# Antibody variants against a DUF4314 protein

A helix-borne arginine, flanked by tyrosines, marked the site on the target, a DUF4314 domain-containing protein from Eubacteriales. The rest of the site lay largely in loops and strands. The binder was an antibody Fv. All structures were predicted, and every effect reported here came from a computed assessment of the interface, not a measurement.

Target sequence: MNANQWNYRVQYARDHYPPGTRVRLLNMPDDPQPIPPGTTGTVLAVDDAGQLLMNWDNGRALSLLPGTDSFEVISRPKAKDVQRHKGEAR

Starting design: VH: EVQLVESGGGLVQPGRSLRLSCTASGFTLKNKQMDWVRQAPGKGLEWVAEILSLEGEVHTEYAESVKGRFTISRDDSKSIVYLQMNSLRTEDTALYYCTRASLNRGEAIPVQIMMVWGKGTTVTVSS VL: DIQMTQSPSSVSASVGDRVTITCRASQSISSFLNWYQQKPGKAPKLLIYKASSLRSGVPSRFSGSGSGTDFTLTISSLQPEDFASYFCQQLFSLPFTFGGGTKVEME

Here is the predicted structure of the unmutated complex.
């Protein structure tokens, strides 16, 4: 991934999906063990590649990929409520 | 089922314009990365352009050979990606594919994958 | 631009043969290389991504290896449906260039 697209993805994700953001998954294409559609979860952090590190309500931690996965935002936090967690390895 | 269907190809003279369309079905186009790739007769594949639109903010990149002449765009409400091709040259003659690109999950430096391809539309540029 | 040199340009082989195809990049591309299969009149189909990861549903007779500049696609025991052209693509930096292709044809 070139530097311009990488910067765009990371900056966008950090601006729009800060820690505490609540989402509902719509579709996770091409993953061998996807989070089931309809599952809700909380964004814990945005990593340096623009991936959303997740605490899914079903106990999973699989990351969410803006620009690849389909999801909708349920709610967003105030900017100062930040917590970091490590995501599920792949 | 997931499909991409390209249209709008044809025979045109050098210097003229064409607009290609790529209609997506079986998935939600909104917020997905999409690319155009072309294949000249008897030749290999050449990447042409990419578009990523996150909540309406658009990021595009172009191959140097088409920069300034081609414009990639999208209408997510119609599930269509476009390639506007201006000032066409004989070297632009090719089968044009639309692709959906994904990032592989969990990598520190993500790798793009062209997971879904259409069947292509042919553009022939000749006198 | 990163040049991808693919070899051989064609290979004649029989069902059951081991087939090896190579790609060499003009500079290091780490492991950012994909392999595609293309049958006549059809779009390319992804086989392997990130040099060695097999796409779900692709038979285990396909494997990929390499990093840096030298990459290999291996078909361990050729099947009738494997007669096709194969392409590598680097995704390290724009433009995302492809190799020239290798046609695998019946002997």

Binder residues carry H: for the heavy chain or L: for the light, and target residues have no prefix. Numbering is sequential along each chain. Each design was made from, and compared with, the best so far, called the working design.

## CDR-H3 at Asp30

The first replacement, H:Arg100Trp, changed a residue that formed a salt bridge with Asp30 in a target loop. With it, the binder likely ranked below the starting design, which was kept. The tryptophan could not be placed reliably. Trading a complementary charge for a bulky neutral ring was a plausible cause.

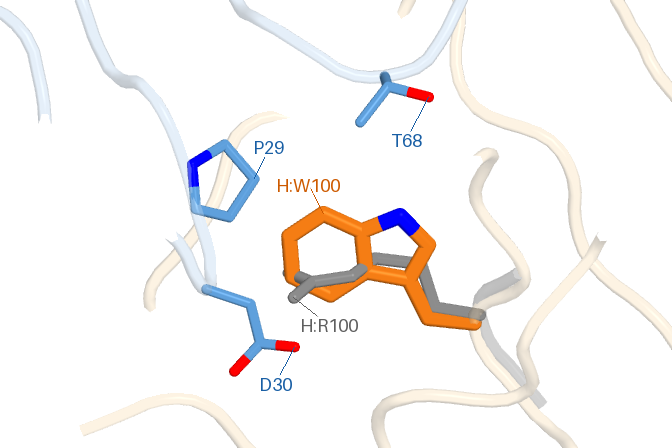
H:Arg100Trp near Pro29, Asp30 and Thr68, with the old side chain gray, the new one orange and target residues blue. Throughout, dashed lines are the polar contacts of just the one model drawn; some don't hold up in repeat predictions, and the text doesn't count them.

## CDR-H2 along the helix

H:Leu52Trp replaced a leucine lying against Tyr8 and Arg9. When assessed, the binder was predicted to underperform the working design by a wide margin. No dependable binding geometry emerged, but the indole may have been too large for the space beside the helix.

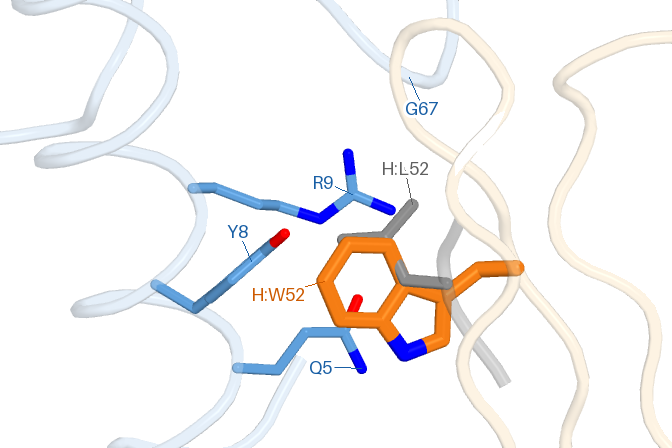
H:Leu52Trp with target residues Gln5, Tyr8, Arg9 and Gly67.

H:Glu55Lys reversed the charge of a residue that rested on Tyr12 and shared a backbone hydrogen bond with it. The variant was predicted to bind the target worse and was set aside. Its placement was uncertain, though a positive side chain may have been unwelcome near Arg76.

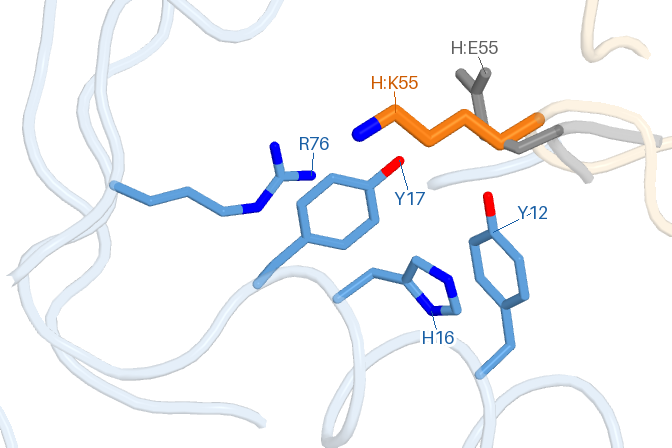
H:Glu55Lys with target residues Tyr12, His16, Tyr17 and Arg76.

H:Glu55Asp shortened the same side chain at Tyr12 while preserving its charge. With this replacement, the binder likely ranked alongside the working design, which stayed unchanged. The aspartate still touched and hydrogen-bonded to Tyr12, and elsewhere H:Ile109 met Trp6. Taken with the lysine result, this suggested that charge mattered more here than length.

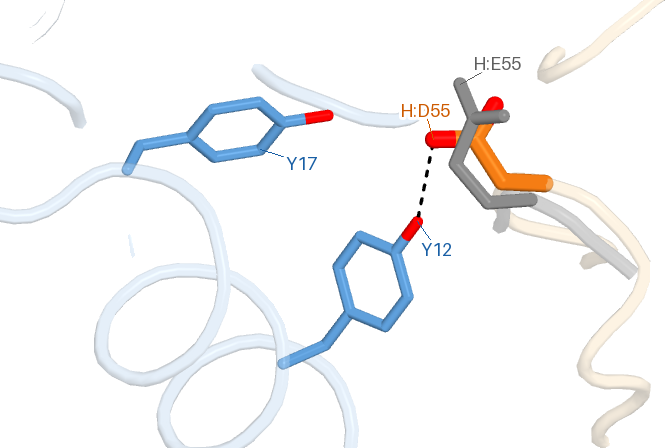
H:Glu55Asp beside target residues Tyr12 and Tyr17.

## Around the Leu65–Gly67 loop

H:Asn104Thr altered a CDR-H3 residue with no consistent target contact. In the computed assessment, the binder outperformed the working design and took its place. The threonine only grazed Leu65, while H:Glu61 gained a hydrogen bond to Asn4 and H:Ile109 settled against Trp6. Any benefit was probably indirect, perhaps from a beta-branched residue steadying CDR-H3.

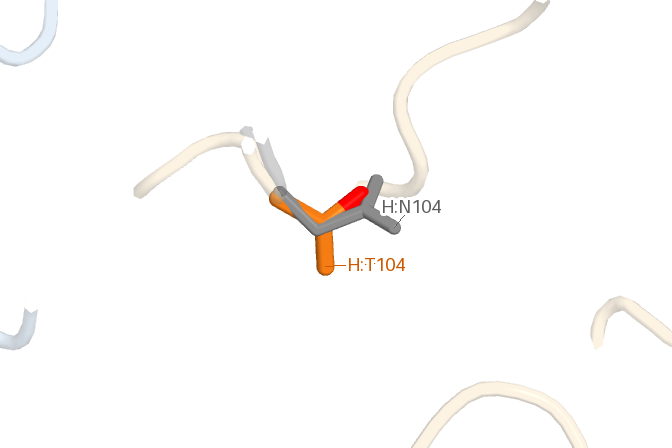
H:Asn104Thr, with no target residue near enough to be drawn.

H:Leu52Ile changed the leucine that by then contacted Gly67 as well as Tyr8 and Arg9. The variant was predicted to bind less well and was dropped. Its contacts could not be established. Isoleucine matches leucine in size but branches closer to the backbone, so this result and the tryptophan's suggested a position sensitive to shape.

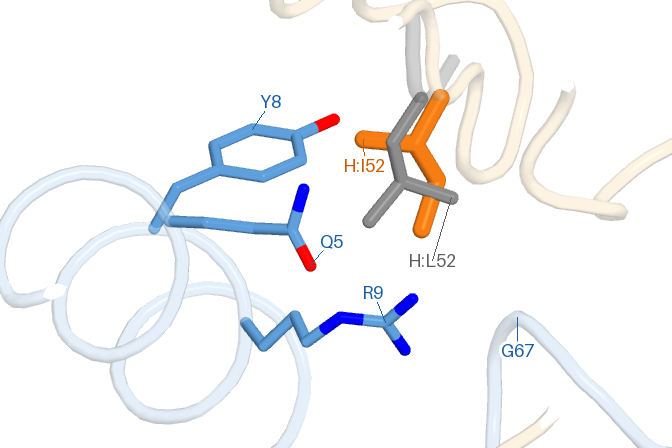
H:Leu52Ile with target residues Gln5, Tyr8, Arg9 and Gly67.

## CDR-H1 at Asn27 and Ser70

H:Thr28Pro replaced a threonine that made no lasting contact with the target. With proline there, the binder likely ranked above the working design, and the replacement was carried forward. The ring lay against Asn27, and both H:Pro28 and H:Lys30 made backbone hydrogen bonds with Ser70. H:Asn31 bonded to the Phe71 backbone and H:Lys32 to Asn27, while CDR-H2 gave up some contacts with Asn4, Tyr8 and Tyr12. Proline restricts the backbone and may have held CDR-H1 in a shape suited to these strands.

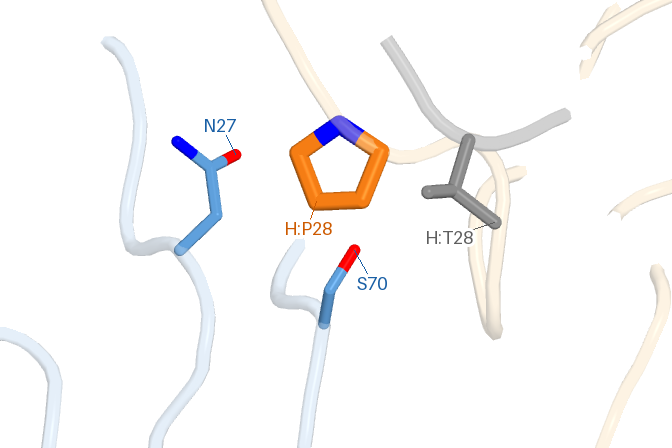
H:Thr28Pro beside target residues Asn27 and Ser70.

## CDR-H3 across the target loops

H:Arg100Lys + H:Arg105Phe changed both CDR-H3 arginines. H:Arg100 had touched Pro29 and paired with Asp30. H:Arg105 had lain against Met28, Leu62 and Leu65, formed salt bridges with Asp31 and Asp69, and hydrogen-bonded to the Ser63 backbone. The binder was predicted to fall far short of the working design, and no trustworthy arrangement was found. Phenylalanine could supply neither the charge nor the hydrogen bond, a likely cost, but the lysine's share could not be separated.

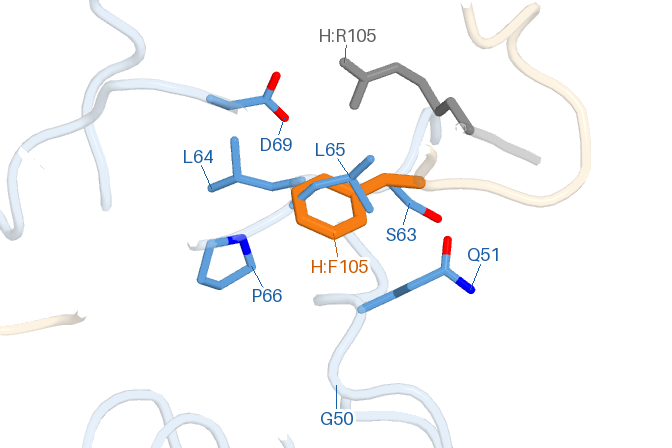
H:Arg105Phe overlaid on the earlier design's pose, near Gln51, Ser63, Leu65 and Asp69.

H:Gly106Val + H:Gln112Lys altered residues that were then in light contact with Gln51 and Gln5, respectively. The variant's modelled binding was far worse, and it was not kept. Neither new residue held a contact. CDR-H2 gained some on the helix, but CDR-H1 lost hydrogen bonds to Ser70 and Phe71. Reduced flexibility, the added charge or both may have shifted the binder on the target.

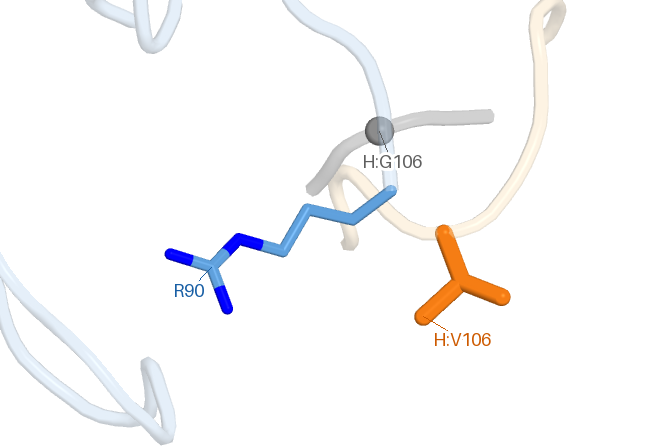
H:Gly106Val with target residue Arg90.

## CDR-H2 at Arg76 and CDR-L3 at the N-terminus

H:Glu55Asp + L:Leu91Val involved both chains. By then the glutamate touched and hydrogen-bonded to Tyr17 and formed a salt bridge with Arg76, while the leucine brushed Asn2. With this pair, the binder likely ranked above the working design, and both replacements were kept. The aspartate preserved the glutamate's contacts and the valine brushed Met1, so the contacts did not explain the gain. H:Glu55Asp alone had been neutral, but in a different setting, which left the credit unassigned.

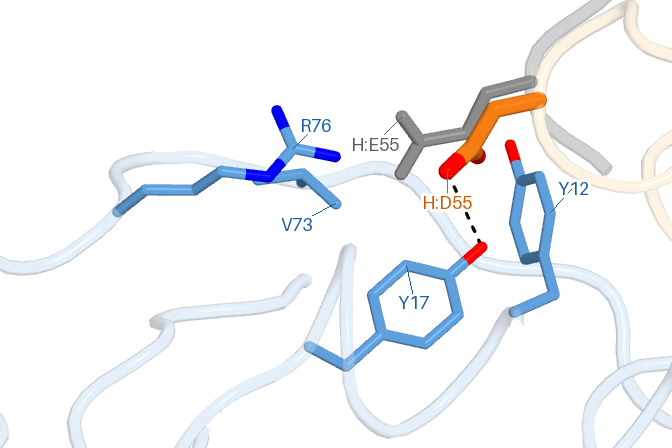
H:Glu55Asp with target residues Tyr12, Tyr17, Val73 and Arg76.

## CDR-H1 along the Ser70–Glu72 strand

H:Lys30Arg replaced a lysine that lay against Leu26 and Glu72 and made a backbone hydrogen bond with Ser70. On assessment, the binder was expected to perform like the working design, so the lysine stayed. Arginine retained the Ser70 bond and the Glu72 contact, suggesting that either long, positive side chain could serve.

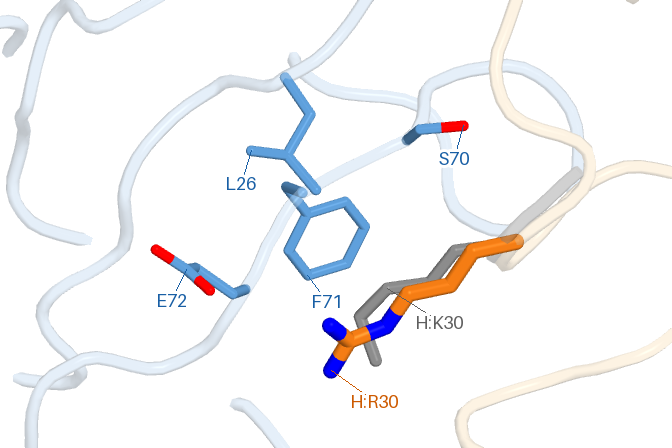
H:Lys30Arg with target residues Leu26, Ser70, Phe71 and Glu72.

H:Asn31Trp enlarged a residue that touched Phe71, hydrogen-bonded to its backbone and shared a main-chain bond with Gly67. The variant was predicted to bind worse and was discarded. Tryptophan kept the Gly67 bond and rested on Ser70 and Phe71, but the Phe71 hydrogen bond disappeared. H:Pro28 also lost hold of Ser70, and H:Lys30 of Glu72, as though the ring had pushed the loop away from the strand.

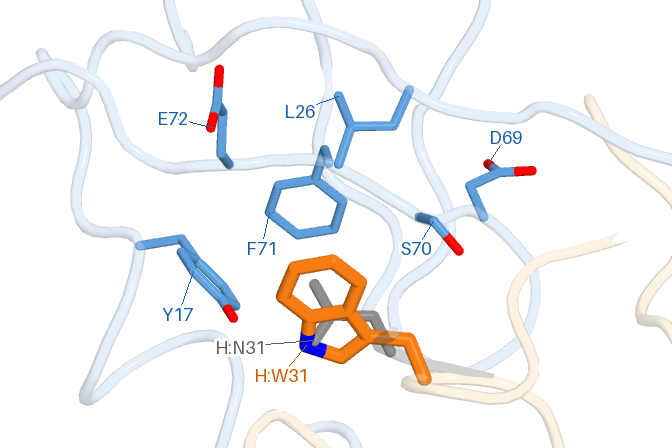
H:Asn31Trp with target residues Tyr17, Leu26, Asp69, Ser70, Phe71 and Glu72.

## CDR-H3 between Thr68 and Arg9

H:Ala101Thr added bulk and a hydroxyl to a residue that only skimmed Gly67. With it, the binder likely ranked level with the working design, and alanine was retained. The threonine lightly touched Gly67 and Thr68, and H:Asn31 gained a main-chain bond with Thr68. There appeared to be room for a slightly larger residue but little reward.

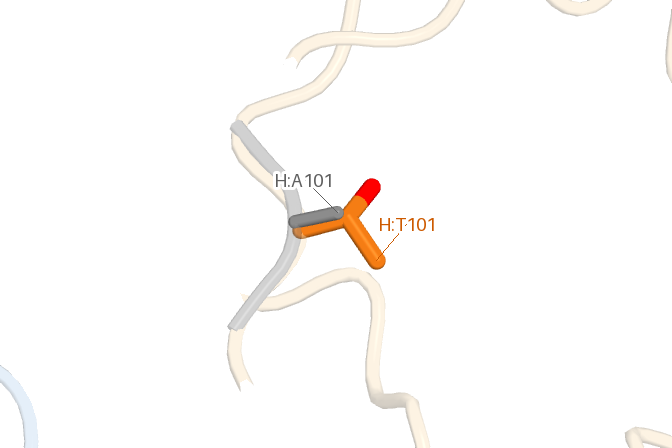
H:Ala101Thr, with no target residue close enough to show.

H:Leu103Asp replaced a leucine that made a backbone hydrogen bond with Thr68 and, in the starting design, had lain against Arg9. The binder was predicted to outperform the working design and succeeded it. The aspartate kept the Thr68 bond and formed a salt bridge with Arg9, while H:Leu52 lost contact with Gly67. Pairing with the arginine's charge was probably worth more than offering it a nonpolar surface.

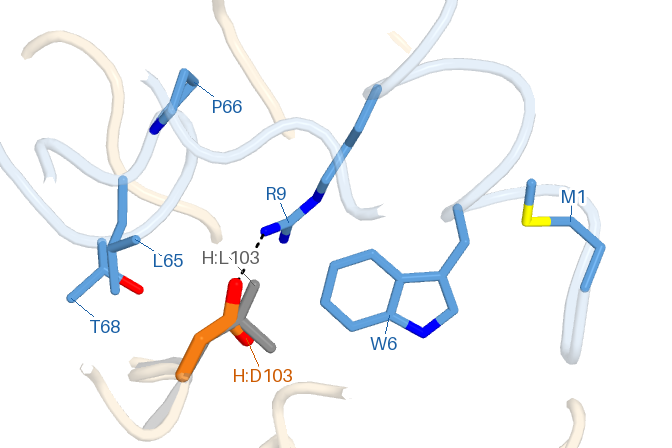
H:Leu103Asp with target residues Met1, Trp6, Arg9, Leu65, Pro66 and Thr68.

## The Asp30–Asp31 loop and peripheral contacts

H:Leu29Ile + H:Arg100Val changed a leucine that grazed Ser70 and the arginine that touched Pro29 and paired with Asp30. The variant's computed binding was far worse, and neither replacement was kept. Neither new side chain engaged the target consistently. L:Arg55 took up a salt bridge with Asp30, but H:Lys30 lost its packing against Glu72, as did H:Lys32 against Pro29 and Thr68. Removal of the arginine was a plausible cause, in line with H:Arg100Trp, although the isoleucine could also have disturbed CDR-H1.

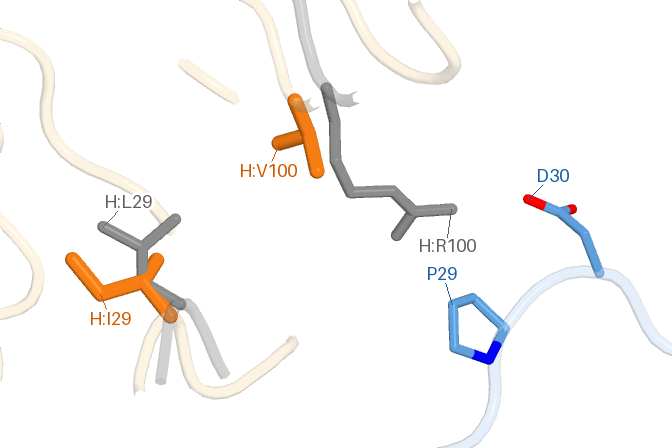
H:Leu29Ile + H:Arg100Val with target residues Pro29 and Asp30.

H:Arg105Leu + L:Phe92Ser replaced the arginine that bridged Asp31 and Asp69 beside Met28, Leu62 and Leu65, along with a phenylalanine in marginal contact with Asn2. As modelled, the binder greatly underperformed the working design, which stood. The complex had no reliable geometry. Leucine, like phenylalanine earlier, probably left the aspartates without a partner, but a contribution from the light-chain serine could not be excluded.

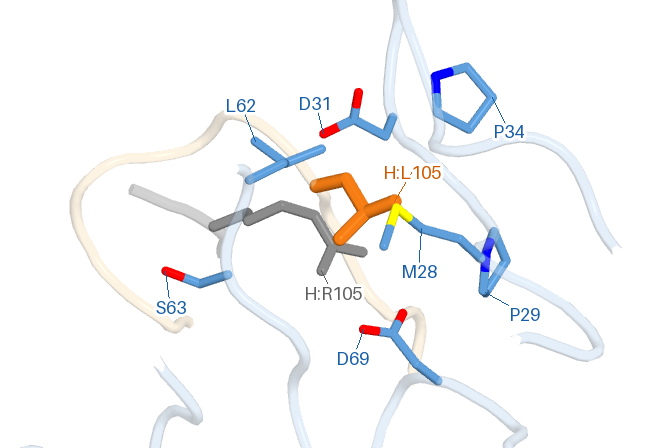
H:Arg105Leu overlaid on the earlier design's pose, near Met28, Asp31, Leu62, Ser63 and Asp69.

## The whole interface

The best design of the series carried H:Thr28Pro + H:Glu55Asp + H:Leu103Asp + H:Asn104Thr + L:Leu91Val. It ranked far above the start in predicted binding, and its interface was modelled with confidence.

Final design: VH: EVQLVESGGGLVQPGRSLRLSCTASGFPLKNKQMDWVRQAPGKGLEWVAEILSLDGEVHTEYAESVKGRFTISRDDSKSIVYLQMNSLRTEDTALYYCTRASDTRGEAIPVQIMMVWGKGTTVTVSS VL: DIQMTQSPSSVSASVGDRVTITCRASQSISSFLNWYQQKPGKAPKLLIYKASSLRSGVPSRFSGSGSGTDFTLTISSLQPEDFASYFCQQVFSLPFTFGGGTKVEME

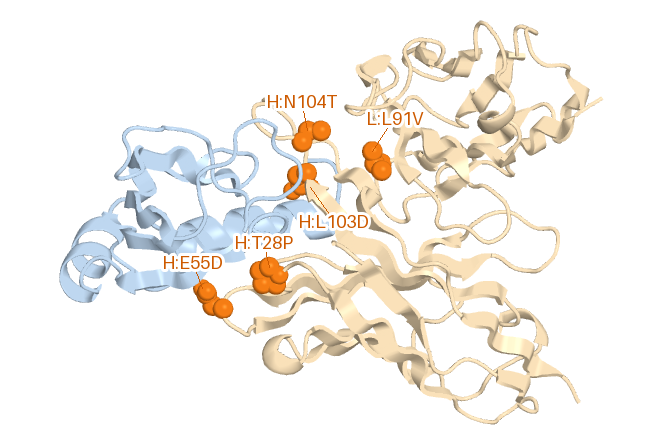
The final complex, with the target pale blue, the binder pale orange and side chains that differ from the start as orange spheres.

The predictions favored a binder led by its heavy chain, with charges matched to the target's. In CDR-H3 that meant H:Asp103 against Arg9, H:Arg100 against Asp30, and H:Arg105 reaching past nonpolar residues to Asp31 and Asp69. Every design lacking either arginine ranked lower, although H:Arg105 was never replaced alone. In CDR-H2, the predictions favored an acidic residue at H:55, near Tyr17 and Arg76, and leucine at H:52 against Tyr8 and Arg9.

Loop shape also appeared to count. Proline was preferred at H:28, threonine at H:104, and a compact, hydrogen-bonding asparagine at H:31. H:30 accepted lysine or arginine and H:101 alanine or threonine, while L:Val91 was supported only together with H:Asp55. The predictions argued against tryptophan at H:31, H:52 or H:100, isoleucine at H:52, lysine at H:55, and the combination of valine at H:106 with lysine at H:112.